Reading an interface on a HEAT repeat domain-containing protein, one variant at a time

The target is a HEAT repeat domain-containing protein from Mucilaginibacter.

Target sequence: MTQLQLIQHISGFENTRFGKLRSKLKEKNFSLHELVDLTFYSDKDVANKASKILEVILFRFPESYIEDIAYLVEHVTEVKCVSCRKHYAKVLKHLTSPEVSKEIRNAVKEIDFEPIIELCFSWLRDPAMIVNVRSSAAETLFNMRHRYPWIAEALSRDMEAMMPAASPMLKAKGGYILSFLHCED

Starting binder, the first running best: KKKKKKDEDEDEDENKKKKKEIKELYKLLEELISKASKEIKKTGSKKAARKFMKELYKLDKAIYEAEIDID

Co-folded model of the target and the binder:
């Protein structure tokens, strides 16, 4: 599929609620690499749609795209579009979750996540960053704490500093994260 | 035309129902987090912590699945 054909294809999702995206995705023959490339497209509406579709695909069918995860992880540090950061942050949270299949866990294990850890801390510590990205970054860091043991102390300090201004949902998640970090000591 | 209008009405009703379900799920999430935090502090049990972590992730994933369909 050419890049132009892919752009025209994902533009059609504008006329379809994302709740029906699952059935349309089964009909589609496109590469995850092509979607990742489109998240850097100059037209921000195209880039945002590509990043949303990327999020949905990796949430629903990650095992179909195992060989593409390394490509995504390699390029996420270059994301500049604010809307795209939101979708990528959720992808990182999902792929690192302990509830993913062993197949996904093994694939993620083979990828160097240290650049992602640095990226997530930079997002978490940025007061201008939207709360959804900060929340997803904290969860990604929490998910990776056993692979990168220095995360636990740094994350605990950052979450405590963040909590006074946090939304009710972020306060609840932060309290949960802090409780687990404390218990594991 | 009639069929298309009915489909749009059904989609609107489904989204309203899902939004109500999402609000209820967030309430359950807050309750479960509060309960989990209390039990972990009280017992210090790693087994209890792991069990609550799995339940919280399942609930969070269910909420996310509902939200991703609306957006």
């Amino acid at each position: 599929m050419t890049q132009l054909q892919l752009i025209q294809h994902i533009s059609g999702f504008e006329n379809t609620r994302f709740g029906k995206l699952r059935s349309k995705l089964k009909e589609k023959n496109f590469s995850l690499h092509e979607l990742v490339d489109l998240t850097f497209y100059s037209d921000k509406d195209v880039a945002n749609k590509a990043s949303k579709i990327l999020e949905v695909i990796l949430f629903r069918f990650p095992e179909s795209y195992i060989e593409d995860i390394a490509y995504l992880v390699e390029h996420v540090t270059e994301v500049k579009c604010v809307s795209c950061r939101k979708h990528y942050a959720k992808v990182l949270k999902h792929l690192t979750s302990p509830e993913v299949s062993k197949e996904i866990r093994n694939a993620v294990k083979e990828i160097d996540f240290e650049p992602i850890i640095e990226l997530c801390f930079s997002w978490l510590r940025d007061p201008a960053m939207i709360v959804n990205v900060r929340s997803s970054a904290a969860e990604t860091l929490f998910n990776m704490r056993h692979r990168y043991p220095w995360i636990a102390e740094a994350l605990s300090r950052d979450m405590e500093a963040m909590m006074p201004a946090a939304s009710p949902m972020l306060k609840a998640k932060g309290g949960y994260i802090l409780s687990f970090l404390h218990c594991e000591d | 035309k009639k069929k298309k209008k009915k489909d749009e009405d059904e989609d609107e009703d489904e989204n309203k129902k899902k939004k109500k379900e999402i609000k209820e799920l967030y309430k359950l999430l807050e309750e479960l987090i509060s309960k989990a935090s209390k039990e972990i502090k009280k017992t210090g049990s790693k087994k209890a912590a792991r069990k609550f972590m799995k339940e919280l992730y399942k609930l969070d994933k269910a909420i996310y699945e509902a939200e991703i369909d609306i957006d």

Every structure and every outcome below is a computer prediction; none of it was measured in an assay.

Variant 1. Two replacements on the binder's first helix: E30I and I33L. Categorise the pair: affinity-enhancing, affinity-reducing, or affinity-neutral.

Result: Predicted affinity-enhancing, by a large margin, so both replacements are carried forward. E30 has no steady partner on the target, whereas I30 rests against the target's M169 and A172. L33 keeps the contacts I33 had with A172 and Y176 and adds K173. The likely reason is that a nonpolar side chain suits this nonpolar patch better than a charged one, though the two replacements are not separated.

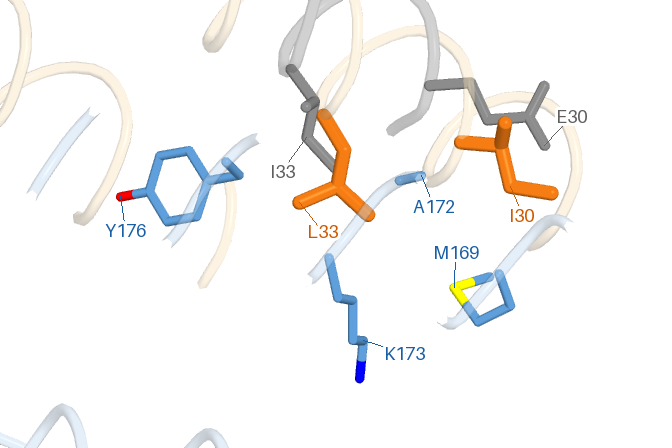
Close-up of E30I and I33L with target residues M169, A172, K173 and Y176; the old side chains are gray, the new ones orange and the target's residues blue. Dashes in these pictures mark polar contacts in a single prediction; the text follows the consensus of the predictions, so the two can differ.

Variant 2. I30N on helix 1 comes with M53S on helix 2. Can I order this pair without worrying about losing binding?

Result: No, binding is predicted to drop, and the running best stays. N30 only grazes P168, M169 and A172 on the target. M53 sits against the target's F142 and F180; S53 gives that up for a hydrogen bond to E99. Small polar side chains probably cover these nonpolar surfaces poorly, but the shares of the two replacements are unknown.

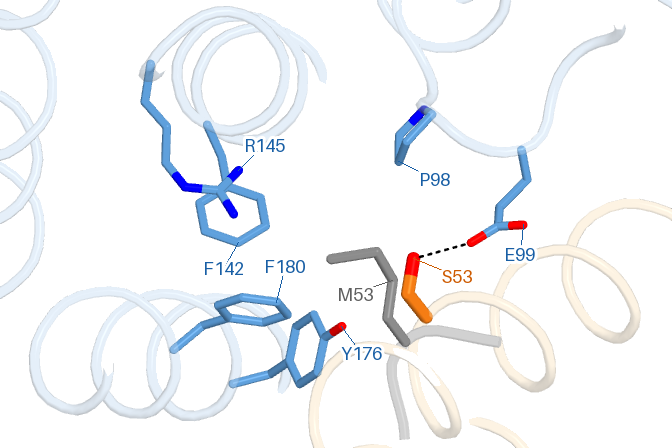
Close-up of M53S with target residues P98, E99, F142, R145, Y176 and F180.

Variant 3. Y64W and I68Q, both near the end of helix 2. Verdict on the pair?

Result: Beneficial, by prediction, and both are carried forward. W64 keeps Y64's hydrogen bond to the target's E55 and its contacts with E55 and F59, then reaches V56 and R60 as well. Q68 trades I68's contacts with F18 and V56 for a hydrogen bond to K52. Tryptophan's larger aromatic surface plausibly helps, though Q68 may contribute too.

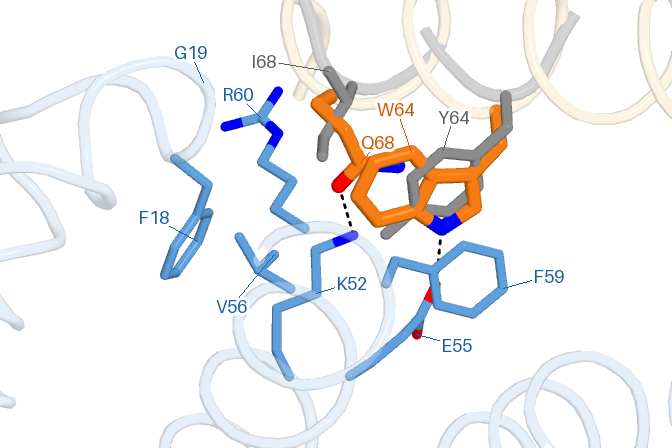
Close-up of Y64W and I68Q with target residues F18, G19, K52, E55, V56, F59 and R60.

Variant 4. Four replacements: K18R on helix 1, S45V in the loop between the helices, E65I on helix 2 and I70L in the tail. Say we engineered them into the binder. Gain, loss, or no real change in binding?

Result: Loss, by prediction; the running best stays. V45 does gain contacts with the target's F180, C183 and E184. But E65 forms a salt bridge with the target's R60, and I65 cannot. M53 also loses P98 and F142, and K41 loses S179. R18 and L70 find no steady partner. The missing charge pair may matter, but four replacements came together.

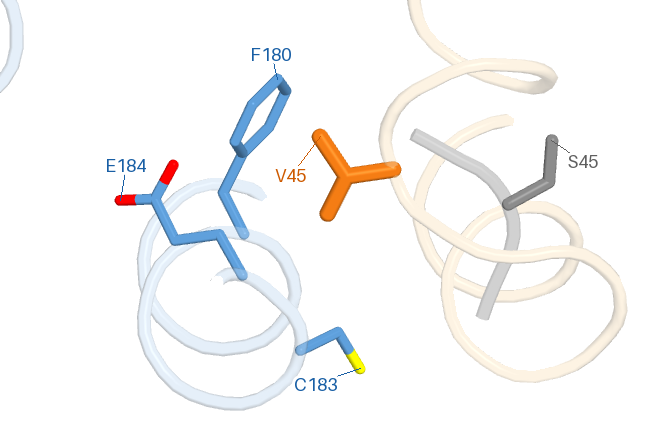
Close-up of S45V with target residues F180, C183 and E184.

Variant 5. I40T on helix 1 and W64K on helix 2. Would this pair leave the binder binding the target any differently from the running best?

Result: Yes, more weakly, according to the prediction, and neither is kept. I40 touches the target's Y176, S179, F180 and C183; T40 holds nothing steadily. W64's contacts with E55, V56, F59 and R60 vanish, and K64 pairs with E139 instead. The binder also settles in a different pose, so the loss can't be pinned on either side chain.

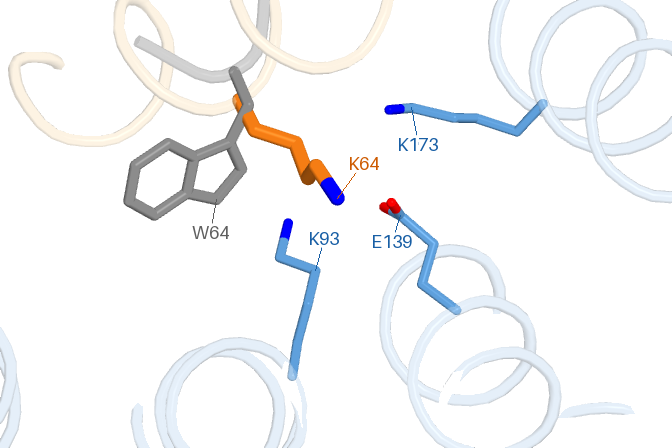
Close-up of W64K, with the old binder laid onto the new pose, and target residues K93, E139 and K173.

Variant 6. Y57H on helix 2 and D71Q at the very end of the chain. Would the pair tighten or loosen the grip on the target?

Result: Neither, by prediction; the running best stays. Y57 lies against the target's S97 and E99, and H57 keeps only E99. Position 71 has no steady partner before or after. H57 is still a ring beside E99, which may be why so little changes.

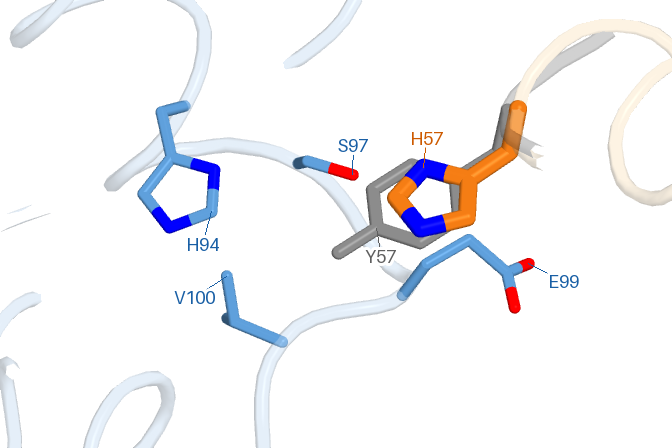
Close-up of Y57H with target residues H94, S97, E99 and V100.

Variant 7. Four replacements on helix 2: R50N, F52D, K54R and D69N. Categorise the set: affinity-enhancing, affinity-reducing, or affinity-neutral.

Result: Predicted affinity-reducing, so the running best stays. N50 rests on the target's F180, which R50 only brushes. R54 swaps K54's contact with E99 for a hydrogen bond to the backbone of P98. Positions 52 and 69 touch the target lightly at most, before and after. K61 loses F59, but it did so in the previous variant too, without a predicted penalty. The contacts don't explain this drop.

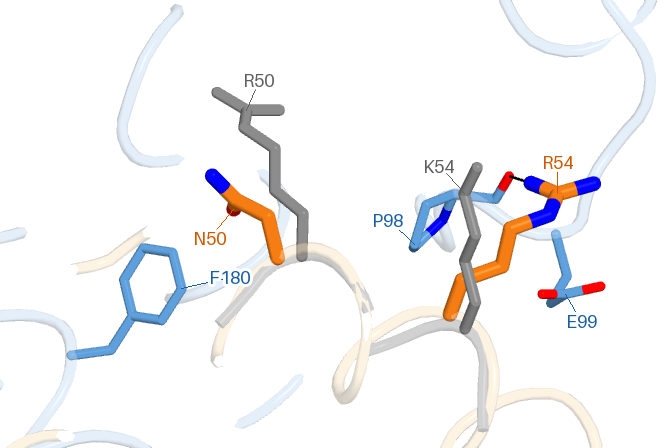
Close-up of R50N and K54R with target residues P98, E99 and F180.

Variant 8. K3Y near the start of the chain, R50Y and L56I on helix 2, and D71Q at the end. Can I order these four without worrying about losing binding?

Result: Yes, binding is predicted to improve, and all four are carried forward. Y50 forms hydrogen bonds with the target's R145 and E184 and lies against F180, where R50 made only slight contact. I56 stays against Y176, as L56 did. Y3 has no steady partner, and Q71 just skims N15 and T16. Y50, which offers both a ring and a hydroxyl, is the likeliest contributor, but nothing isolates it.

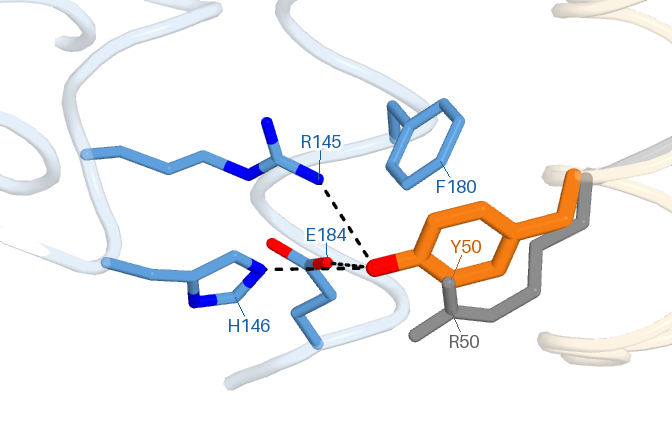
Close-up of R50Y with target residues R145, H146, F180 and E184.

Variant 9. I30M, S37N and K41Q on helix 1, with Y57D on helix 2. Verdict on the set?

Result: Neutral, by prediction; the running best stays. M30 keeps the target's P168 and M169 but loses A172. S37 has three hydrogen bonds, one to the backbone of G175 and two to S179; N37 keeps one, to S179, and touches G175 and Y176. Q41 still only grazes S179. D57 gains a hydrogen bond to S97 but puts a negative charge near E99. Gains and losses may roughly cancel.

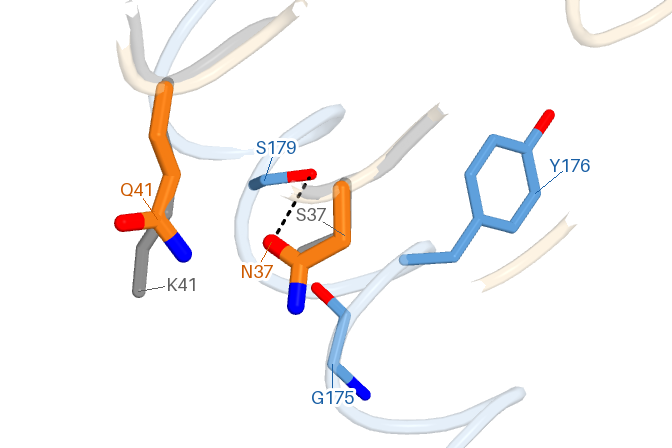
Close-up of S37N and K41Q with target residues G175, Y176 and S179.

Variant 10. Four replacements on helix 2: K46V, Y50W, Y57A and E65Y. Say we engineered them into the binder. Gain, loss, or no real change in binding?

Result: Loss, by prediction, and none is kept. W50 has no steady partner, so Y50's hydrogen bonds to the target's R145 and E184 disappear. A57 keeps E99 but not S97. Y65 touches R22 and R60 without E65's salt bridge. V46 gains F180 and C183. S37 also loses both bonds to S179. Fewer polar pairings may explain the drop, but no single replacement can be blamed.

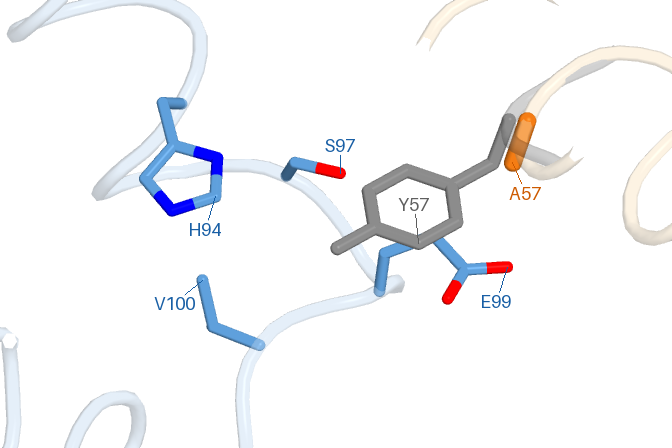
Close-up of Y57A with target residues H94, S97, E99 and V100.

Variant 11. L29I and K41R, both on helix 1. Would this pair leave the binder binding the target any differently from the running best?

Result: Yes, more weakly, according to the prediction; the running best stays. I29 still rests on the target's M169, and R41 gains a hydrogen bond to S179. Nearby, though, S37 loses both of its bonds to S179 and shifts its side-chain bond from the backbone of G175 to that of Y176. That disturbance may outweigh R41's gain.

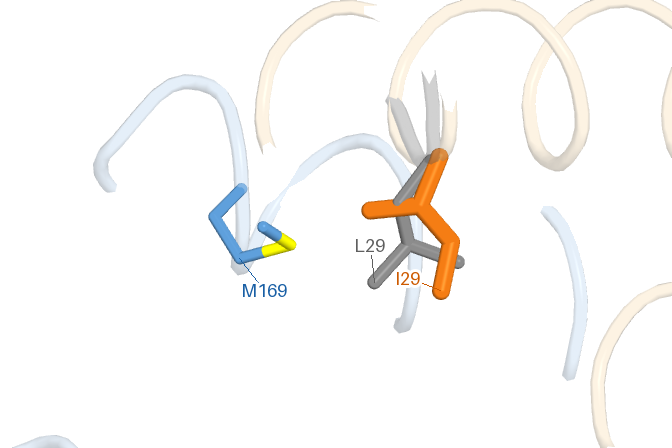
Close-up of L29I with target residue M169.

Variant 12. I40Y on helix 1 and W64R on helix 2. Would the pair tighten or loosen the grip on the target?

Result: Loosen it, and by a large margin, in the prediction; neither is kept. Y40 holds the target's S179 and C183 and adds H182, but loses Y176 and F180. R64 keeps only F59 of W64's contacts and sits near K93. Repulsion between those two positive charges is a plausible part of the loss, though I40Y may share the blame.

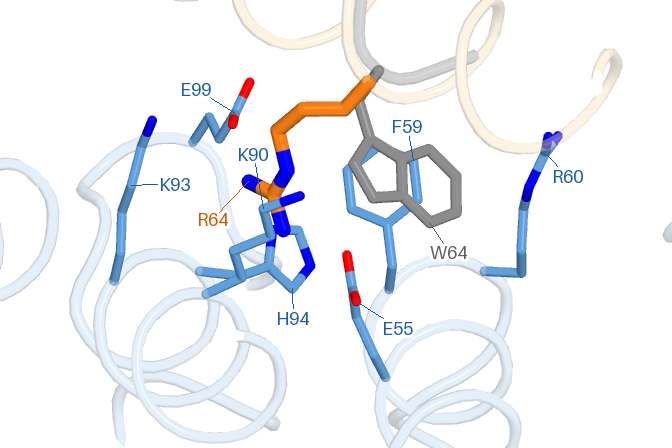
Close-up of W64R with target residues E55, F59, R60, K90, K93, H94 and E99.

Variant 13. A36L and K41Q on helix 1. Categorise the pair: affinity-enhancing, affinity-reducing, or affinity-neutral.

Result: Predicted affinity-reducing, so the running best stays. L36 keeps A36's contact with the target's Y176 and adds F180, while Q41 gains a hydrogen bond to S179. Yet S37 again loses both bonds to S179. The added contacts perhaps don't repay that loss. K41Q also appeared in a neutral set earlier, which casts more suspicion on A36L without proving it.

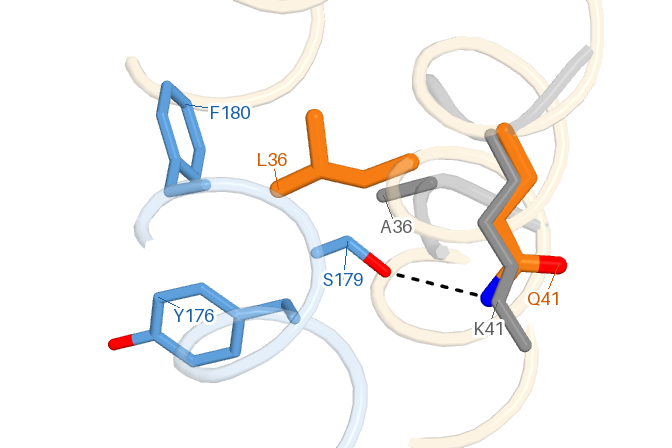
Close-up of A36L and K41Q with target residues Y176, S179 and F180.

Variant 14. I30F on helix 1 and Q71S at the chain's end. Can I order this pair without worrying about losing binding?

Result: Yes, binding is predicted to hold steady, though the running best stays. F30 rests on the same target residues as I30: P168, M169 and A172. S71 gives up Q71's faint contact with N15 and T16. The patch probably accepts nonpolar side chains of different shapes.

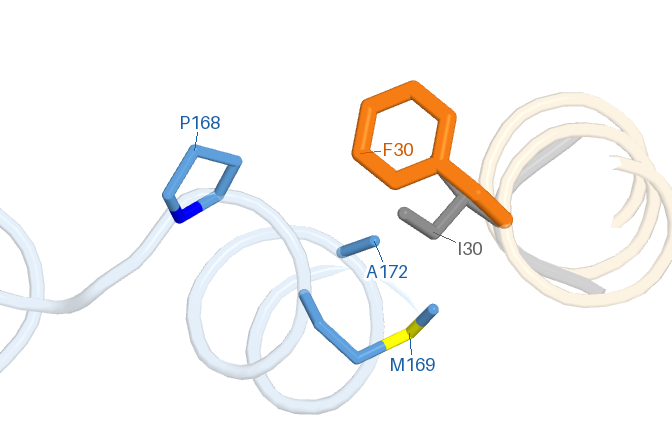
Close-up of I30F with target residues P168, M169 and A172.

Variant 15. Y57H on helix 2 and Q71N at the chain's end. Verdict on the pair?

Result: Neutral, by prediction; the running best stays. H57 keeps the target's E99 and loses S97, while K54 no longer lies against E99. N71 has no steady partner. These contacts at the edge probably carry little weight.

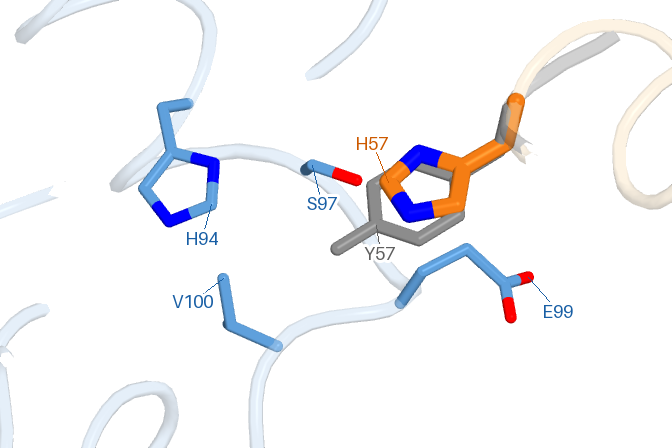
Close-up of Y57H with target residues H94, S97, E99 and V100.

Variant 16. L29K on helix 1, with M53Y, I56Q and E65P on helix 2. Say we engineered them into the binder. Gain, loss, or no real change in binding?

Result: Loss, by prediction, and none is kept. Y53 gains hydrogen bonds to the target's S97 and N143 but loses F180. K29 still touches M169, yet its positive charge lies near K93 and K173. Q56 has only faint contact with Y176, and P65 loses the salt bridge to R60. Misplaced or missing charge may be part of the cause, but the four can't be separated.

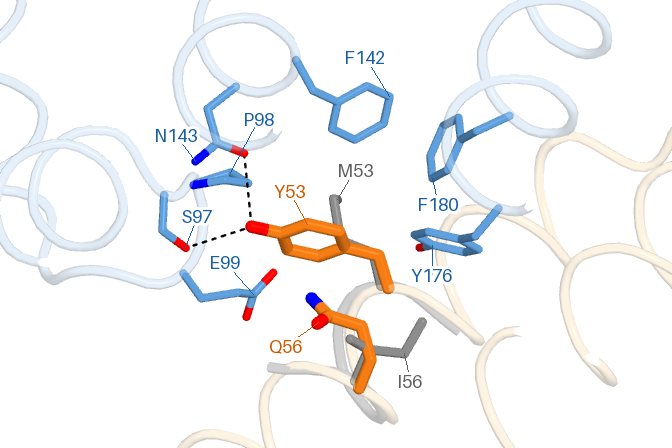
Close-up of M53Y and I56Q with target residues S97, P98, E99, F142, N143, Y176 and F180.

Variant 17. K54R and Y57H, neighbors on helix 2. Would this pair leave the binder binding the target any differently from the running best?

Result: No, essentially no differently, according to the prediction; the running best stays. K54 has a salt bridge with the target's E99, which R54 only skims. H57 keeps E99 but not S97. The binder seems able to spare some contact around E99.

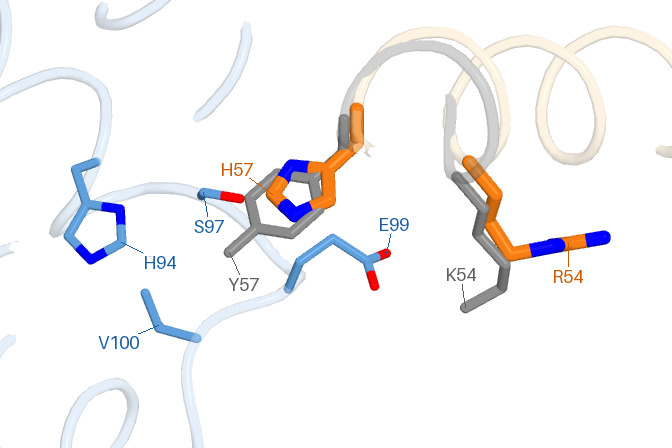
Close-up of K54R and Y57H with target residues H94, S97, E99 and V100.

Variant 18. Y26L on helix 1 and K46L on helix 2. Would the pair tighten or loosen the grip on the target?

Result: Loosen it, by a large margin, in the prediction; neither is kept. Y26 rests on the target's M169, and K46 lightly touches C183 and E184. With both leucines in place, the model no longer settles on a trustworthy arrangement, so there are no reliable new contacts to compare and the cause stays open.

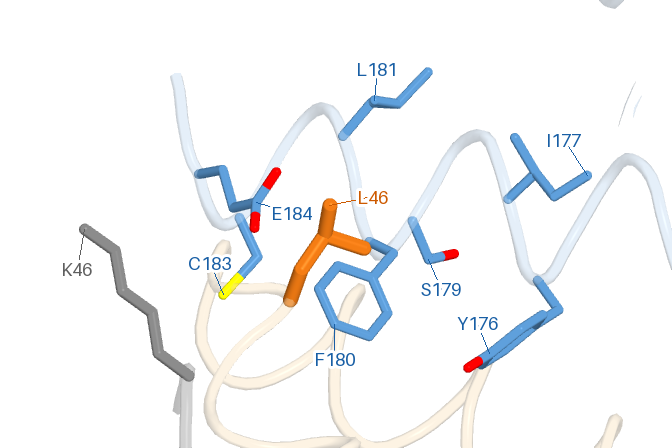
Close-up of K46L, laid onto the earlier design's pose, with target residues Y176, I177, S179, F180, L181, C183 and E184.

The overall best is the design from variant 8, predicted to bind far better than the starting binder.

Final binder: KKYKKKDEDEDEDENKKKKKEIKELYKLLIELLSKASKEIKKTGSKKAAYKFMKEIYKLDKAIWEAEQDIQ

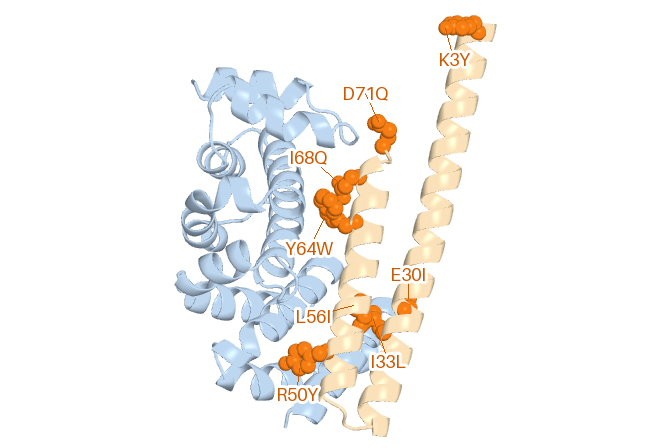
The whole final complex, with the target pale blue, the binder pale orange and the side chains that differ from the start shown as orange spheres.

What does this target want from a binder? The predictions favor a nonpolar face on helix 1. I30, L33 and I40 cover the target's surface from P168 to C183, with L29 on M169 and the small A36 on Y176. Position 30 appears to accept isoleucine, methionine or phenylalanine, but asparagine there accompanies a loss. At 40, threonine and tyrosine both appear in weaker variants, each time alongside a change at W64. S37 is worth protecting: the three variants that lose both its bonds to S179 are all predicted weaker, though other changes came with them.

On helix 2, the predictions favor an aromatic W64 over E55, V56, F59 and R60, a tyrosine at 50 to reach R145, F180 and E184, and a methionine at 53 between P98, F142 and F180. Charge should be matched: E65 with R60, and D60 with K93. Q68 adds a hydrogen bond to K52. Positions 57 and 71 look forgiving, since histidine at 57 and several residues at 71 change little.

What to avoid, as far as the predictions go, is a positive charge at 29 or 64, near the target's lysines, small polar residues on the nonpolar patches, and the loss of E65. Most of these lessons come from replacements made together, so they are leanings to test one at a time.